Target, a rhodanese-like domain-containing protein from Halobacteria: MNELDRTADEFLAEARERIDEVSAAEAMDRHGPDGPVFLDVRDETEVREDDVIPGAVHASRSMIEFEADPTSDYHSPAFCPDKRYICYCVVGLRSTFVTDRLREMGYDIANLAGGIEAWRDAGGPVVPYENCDREAAVTEQ

Starting nanobody, numbered sequentially along its chain: QVQLVESGGGLVQPGRSLRLSCAASGYSVEYLFIAWYRQAPGKQRELVASIFNSDRTNYADSVKGRFTISRDNGKNTVYLQMNSLKPEDTAVYYCNVYGTNYWGQGTQVTVSS

This is the structural model for those sequences.
């Protein structure tokens, strides 16, 4: 018996019951200008030091609710409630929580099961952060 | 790093055909969304044709029925077959990988009497 009232694994299990997930293969089939916006929720230093999914928009977990809210002073134009999103991190843990919160806010969003690591294992393309065209998916509207 | 090299451009008479090639290195075209664009002098760059990793294709209205985009995974190359060429098709043709700033240097197509 653990000493906390609630554990990270308990929160994770509950979130997984509420969210939609997609496999790397499914996500790759939808990757393109007509598909969902890929949302990278890793920390900024991870994103700048590692590869990203081509076209992905970065948003840190720490500010996500405010950036996603069109009524907030912190709203990011990358977040539009009528778009579809696939959320990812390294292995899919942090992005499970972000997916659950944004779903609760009313977004059409799914978690990439296994994160960018599963994407790479499936042969999915990656690109350095400085070579990613983050405007490709969000300016298509 | 992905590199793209276009080739196959040239000067041709109206009604003739050309096949452009976009040879990729550094990644398999099997997993990429690749599009052909063109830019005529003094005009904005425009989408011509695109091919998804699922082989679904799209074409601009101005080229439908005349141009065909295809992929050869064994040669890691995407092709643009351009039939029934018109003077209006004169442009520099570029290929691009979706979601990246990876562009080829372009190949000139000139359709003139």
């Amino acid at each position: 018996m653990n000493e906390l009232d609630r554990t990270a694994d308990e929160f994770l299990a509950e979130a997984r019951e509420r969210i939609d997930e997609v496999s790397a293969a499914e996500a790759m089939d939808r990757h393109g200008p007509d598909g969902p916006v890929f949302l990278d929720v890793r920390d900024e230093t991870e994103v700048r030091e590692d590869d990203v999914i081509p076209g992905a928009v970065h948003a840190s977990r720490s500010m996500i609710e405010f950036e996603a809210d069109p009524t907030s002073d912190y709203h990011s134009p990358a977040f539009c409630p009528d778009k579809r999103y696939i959320c990812y991190c390294v292995v899919g843990l942090r992005s499970t929580f972000v997916t659950d919160r944004l779903r609760e806010m009313g977004y059409d969003i799914a978690n990439l099961a296994g994160g960018i690591e599963a994407w790479r294992d499936a042969g999915g393309p990656v690109v350095p952060y400085e070579n990613c065209d983050r405007e490709a998916a969000v300016t298509e509207q | 790093q992905v590199q793209l090299v276009e080739s196959g451009g040239g000067l041709v008479q109206p009604g003739r055909s050309l096949r452009l090639s976009c040879a990729a290195s550094g990644y398999s075209v099997e997993y990429l969304f690749i599009a052909w664009y063109r830019q005529a002098p003094g005009k904005q760059r425009e989408l011509v044709a695109s091919i998804f990793n699922s082989d679904r294709t799209n074409y601009a209205d101005s080229v439908k029925g005349r141009f065909t985009i295809s992929r050869d995974n064994g040669k890691n190359t995407v092709y643009l077959q351009m039939n029934s060429l018109k003077p209006e098709d004169t442009a520099v043709y570029y290929c691009n990988v979706y979601g990246t700033n990876y562009w080829g240097q372009g190949t000139q197509v000139t359709v003139s009497s």

Nothing here was measured: every structure and outcome is a computed prediction.

## Variant 1

Problem: Can you tell whether Y27I+N53D+G99A+Y102K damages the modelled interface?

Solution: Yes, predicted binding suffers greatly, and no reliable pose emerges. Originally, the binder's G99 in CDR3 makes backbone hydrogen bonds with target G55 and D133. Even alanine might crowd such a close approach, though the other replacements also alter contacting residues.

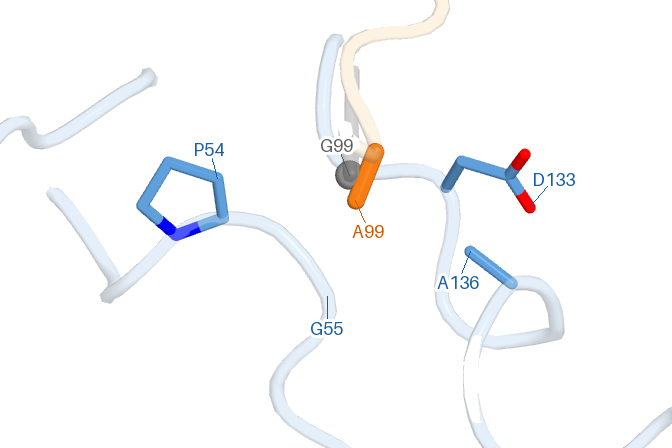
G99A near target G55 and D133, with the old side chain gray, the new one orange and target residues blue. The close-ups each come from a single predicted structure, whose polar contacts are dashed; the description keeps to bonds found in a majority of the models.

## Variant 2

Problem: Is G99L+T100N+N101R+Y102F predicted to bind more strongly than the best design so far?

Solution: No, it is predicted to be far weaker, with no dependable placement. This rewrites the CDR3 stretch that lies against target P54, V127 and N131. Bulkier side chains at binder positions 99 and 101 may obstruct its backbone hydrogen bonds.

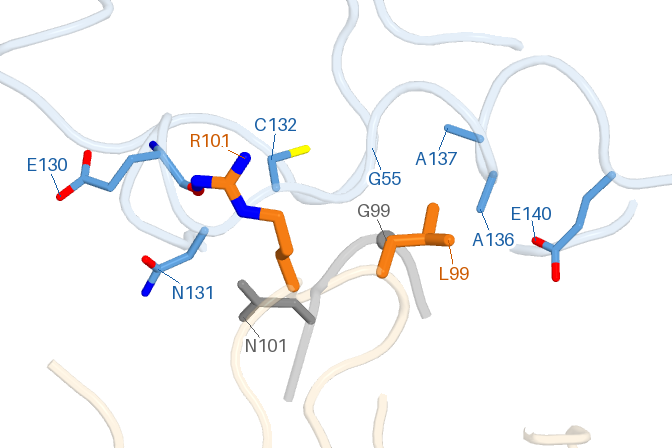
G99L and N101R near target G55, N131 and C132.

## Variant 3

Problem: Weaker or stronger in prediction: the binder with F33P+N53F+N58I+Y98Q?

Solution: Much weaker in the model, which cannot settle on a pose. The binder's F33 and Y98 both rested on target G32 and P33. Removing both rings may leave that loop poorly covered, but no replacement can be blamed individually.

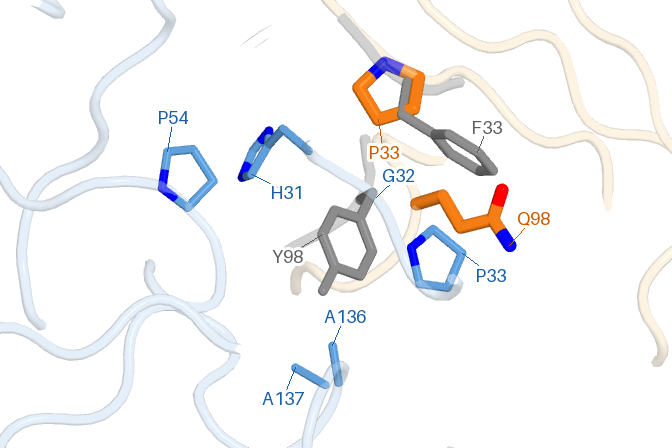
Y98Q and F33P, overlaid on the earlier pose, near target H31, G32 and P33.

## Variant 4

Problem: Would you expect Y31K+F33I+F52I+T100V to harm the interface?

Solution: Yes, predicted binding suffers. Binder K31 loses tyrosine's packing on target M28 and only grazes G123. Binder V100, lacking threonine's hydroxyl, leaves target P54 and loosens from V127. New CDR3 hydrogen bonds to the target backbone apparently fail to compensate.

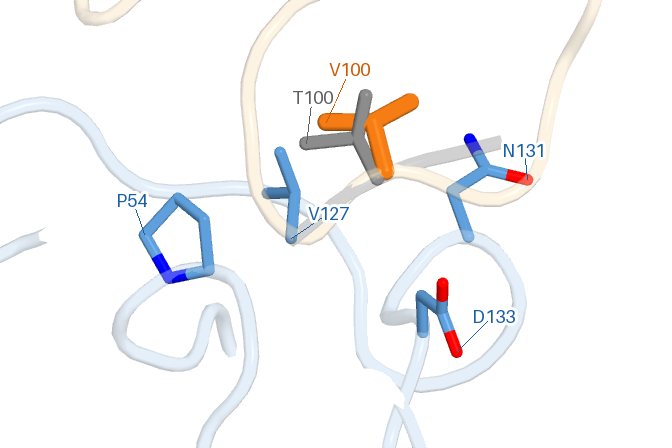
T100V near target P54 and V127.

## Variant 5

Problem: Does N53I+Y98W outdo the best design so far in predicted binding?

Solution: No, the two are predicted to be about equivalent. In CDR2, I53 trades a hydrogen bond to target M28 for nonpolar contact with M28 and P125. The binder's larger W98 reaches target A137 but loses tyrosine's hydrogen bond to G32. Gains and losses may cancel.

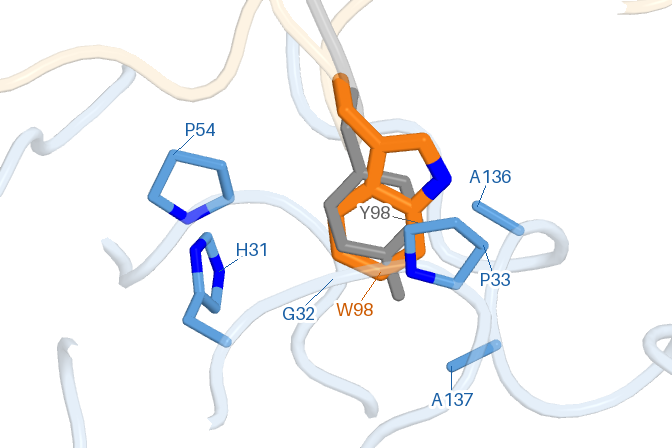
Y98W near target G32, P33, A136 and A137.

## Variant 6

Problem: Is the binder with E30R+N53P+S54T+T100S predicted to be weaker or stronger?

Solution: Weaker, by prediction. Proline at binder position 53 cannot donate the hydrogen bond to target M28. Binder S100 loses the snug contact with target P54 and V127, as valine did, suggesting that threonine's methyl and hydroxyl both help. Binder position 30 has no lasting contact either way.

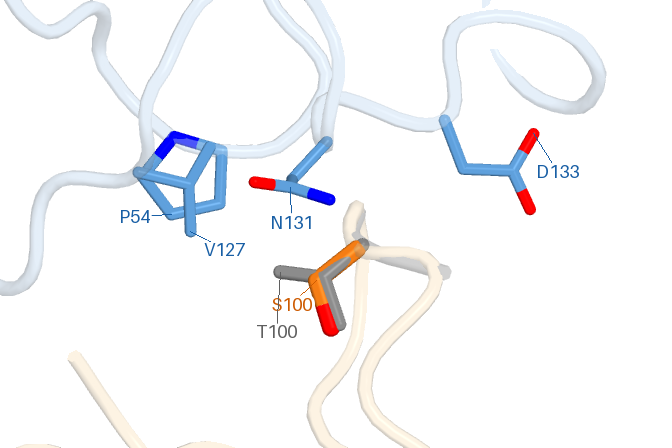
T100S near target P54 and V127.

## Variant 7

Problem: Can you say whether F33P+Y98W damages the modelled interface?

Solution: No, it likely benefits binding, and both replacements carry forward. Binder W98 again extends to target A137. The proline in CDR1 meets target H31, while binder L47 and F52 now settle against the target's G32–P33 segment. Since Y98W brought no net gain alongside N53I, the smaller proline may help by making room for this repacking.

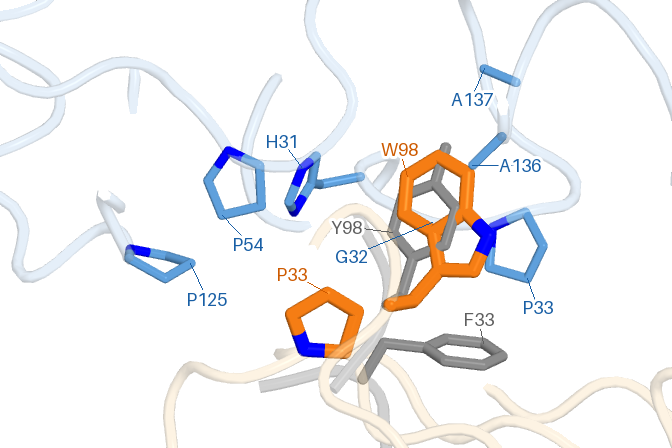
Y98W and F33P near target H31, G32, P33 and A137.

## Variant 8

Problem: Is N58K+G99M a stronger predicted binder than the best design so far?

Solution: No, it is predicted to be far weaker, and its position is uncertain. Binder N58 lay against target D34, where lysine might seem welcome. Methionine crowding the backbone pairing with target G55 and D133 is the more plausible cause, though it is not tested alone.

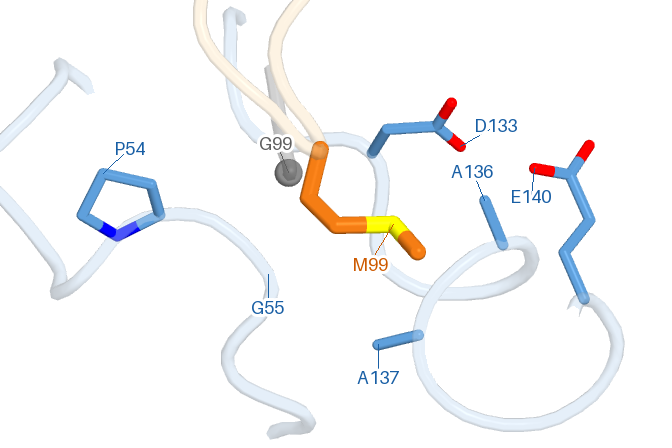
G99M near target G55 and D133.

## Variant 9

Problem: Weaker or stronger, as modelled: the binder with Y27L+S50P+G99E+Y102K?

Solution: Far weaker in the prediction, without a trustworthy pose. Binder Y27 had hydrogen-bonded to target V126, and Y102 to target N131. Both tyrosines disappear, while a charged side chain enters the apparently tight space at binder position 99.

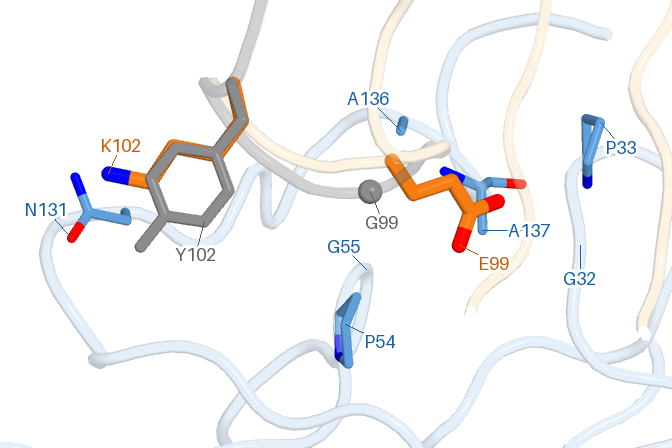
G99E and Y102K, overlaid on the earlier pose, near target G55 and N131.

## Variant 10

Problem: Would you expect N53A+N58D+W98N+T100D to hurt the interface?

Solution: Yes, predicted binding falls sharply, and no convincing complex forms. Asparagine is too small to span target G32, P33, A136 and A137 as binder W98 did. The added aspartates may also be repelled by this acidic target, particularly binder D58 beside target D34.

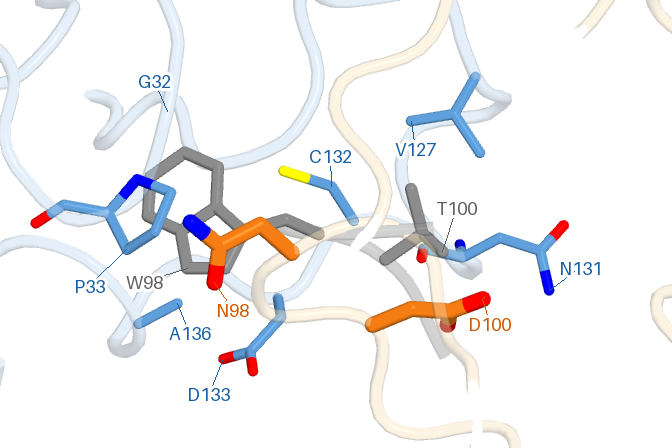
W98N and T100D, overlaid on the earlier pose, near target P33, V127 and A136.

## Variant 11

Problem: Is Y31T+N53I+S54T+N101T expected to bind more strongly than the best design so far?

Solution: Yes, it is predicted to be stronger, and all four replacements are kept. Binder T54 now rests on target M28 alongside I53, plausibly giving methionine a better nonpolar partner. Binder T101 preserves asparagine's hydrogen bonds to target N131, while T31 gives up tyrosine's contact with target G123. Their separate contributions are unknown.

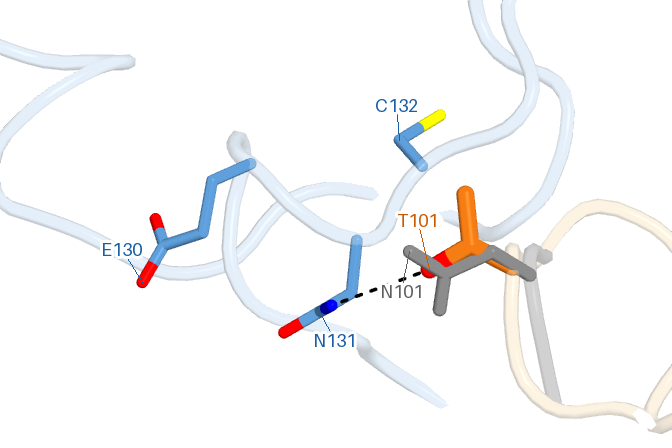
N101T near target E130, N131 and C132.

## Variant 12

Problem: Does W98R+T101V make the predicted binding weaker or stronger?

Solution: Much weaker in the model, with no credible pose. Binder W98 had covered target H31–P33, A136 and A137 and hydrogen-bonded to E140. Flexible arginine probably replaces that broad ring poorly. Valine keeps the shape of binder T101 but lacks a hydroxyl to offer target N131.

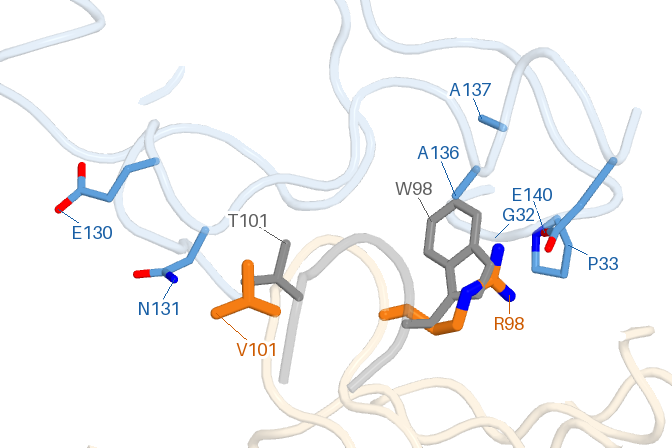
W98R and T101V, overlaid on the earlier pose, near target P33, N131 and E140.

## Variant 13

Problem: Can you tell whether S50P+T54W harms the modelled interface?

Solution: Yes, binding likely suffers. Binder W54 lies against target D29 instead of M28, exchanging a nonpolar partner for a charged one. Binder position 50 only brushes target P33 before and after, so contacts reveal no cost there, although proline could strain the strand.

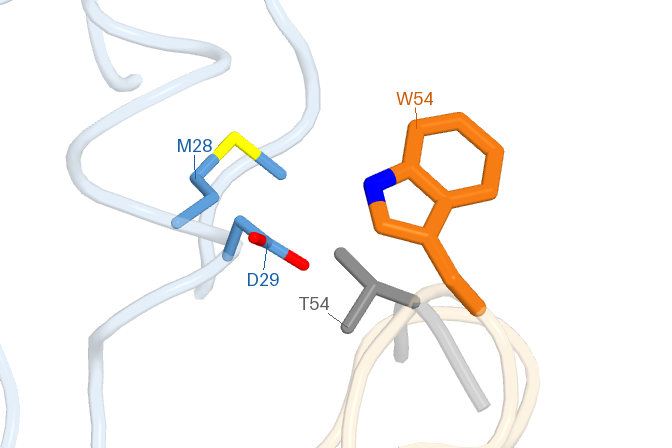
T54W near target M28 and D29.

## Variant 14

Problem: Does P33V+N58G+G99D+T101L beat the best design so far in predicted strength?

Solution: No, it is predicted to be far weaker and cannot be placed reliably. The replacements alter the binder's contacts with target P125, D34, G55 and N131 together. Aspartate at binder position 99 may add repulsion from target D133 to the suspected crowding.

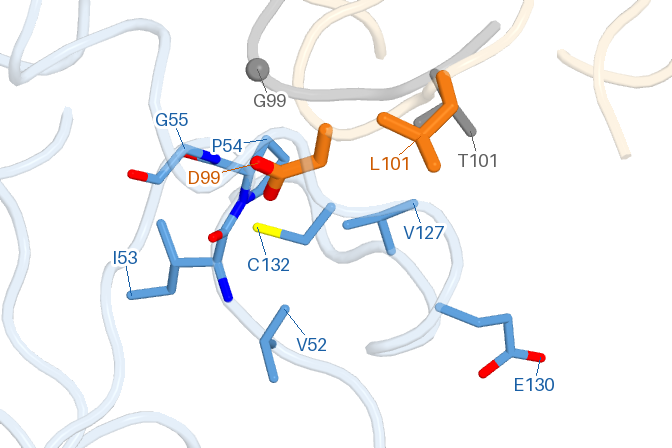
G99D and T101L, overlaid on the earlier pose, near target G55, E130 and C132.

## Variant 15

Problem: Weaker or stronger in prediction: the binder with S50Y+F52S?

Solution: Stronger in the model, so both replacements stay. Binder S50 scarcely reached the target, whereas Y50 lies on target G32 and P33 and hydrogen-bonds to the H31 backbone. Binder S52 surrenders phenylalanine's packing on that loop, perhaps making room for a ring that can also hydrogen-bond. Binder P33 and I53 gain contact with target H31.

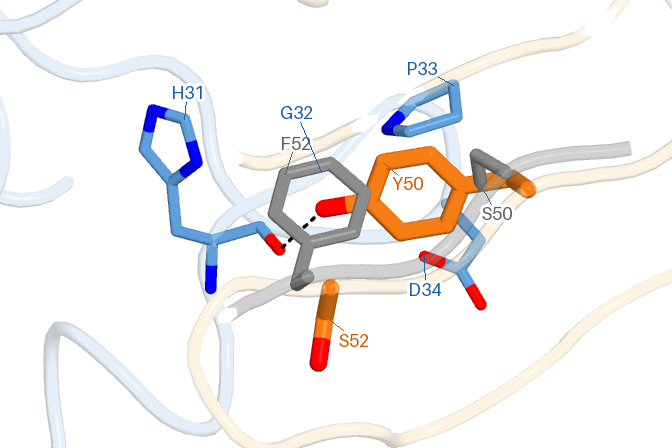
S50Y and F52S near target H31, G32 and P33.

## Variant 16

Problem: Would you expect R56Y+W98F+G99T+T100S to damage the interface?

Solution: Yes, predicted binding suffers badly, leaving no well-defined pose. Tyrosine cannot reproduce binder R56's salt bridge with target D34, and phenylalanine cannot make W98's hydrogen bond to target E140. Binder G99 and T100 are lost too, so several causes are plausible.

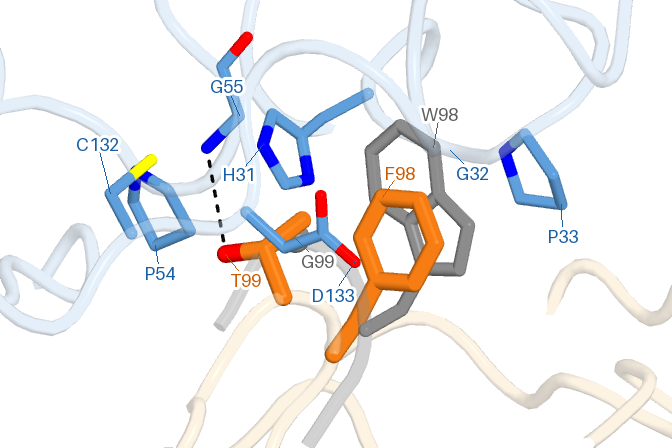
W98F and G99T near target P33, G55 and D133.

## What the predictions favor

The best design overall is variant 15, carrying Y31T+F33P+S50Y+F52S+N53I+S54T+Y98W+N101T. It has a confidently modelled interface and is predicted to bind far better than the start.

Its sequence: QVQLVESGGGLVQPGRSLRLSCAASGYSVETLPIAWYRQAPGKQRELVAYISITDRTNYADSVKGRFTISRDNGKNTVYLQMNSLKPEDTAVYYCNVWGTTYWGQGTQVTVSS

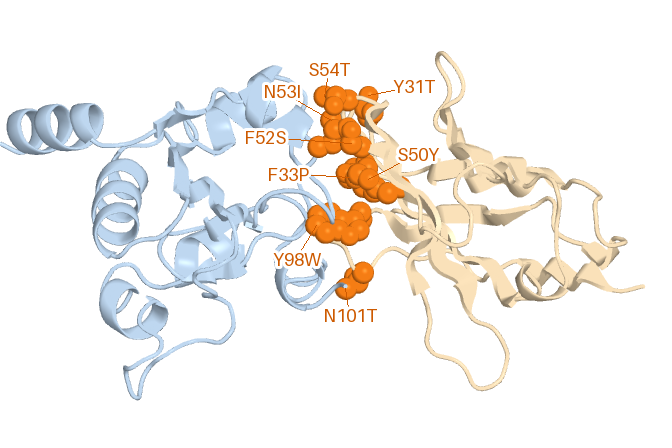
The final complex, with the target pale blue, the binder pale orange and side chains that differ from the start as orange spheres.

Around the target's H31–P33 loop, the predictions favor aromatic binder residues that also hydrogen-bond, Y50 and W98, with small neighbours at 33 and 52. Target M28 suits the binder's moderately sized I53 and T54, while target D34 pairs with binder R56 and N58.

In CDR3, they favor glycine at 99 for backbone pairing with target G55 and D133, threonine at 100 against target P54 and V127, and a small polar residue at 101 for target N131. Binder Y102 also meets N131, and Y27 hydrogen-bonds to target V126.

Above all, the predictions argue against a side chain at binder position 99: every such variant loses its pose, although always with other replacements present. With the same caveat, they discourage giving up tryptophan at 98 once it is installed, replacing T100, adding bulk at 54, or placing acidic residues beside the target's aspartates.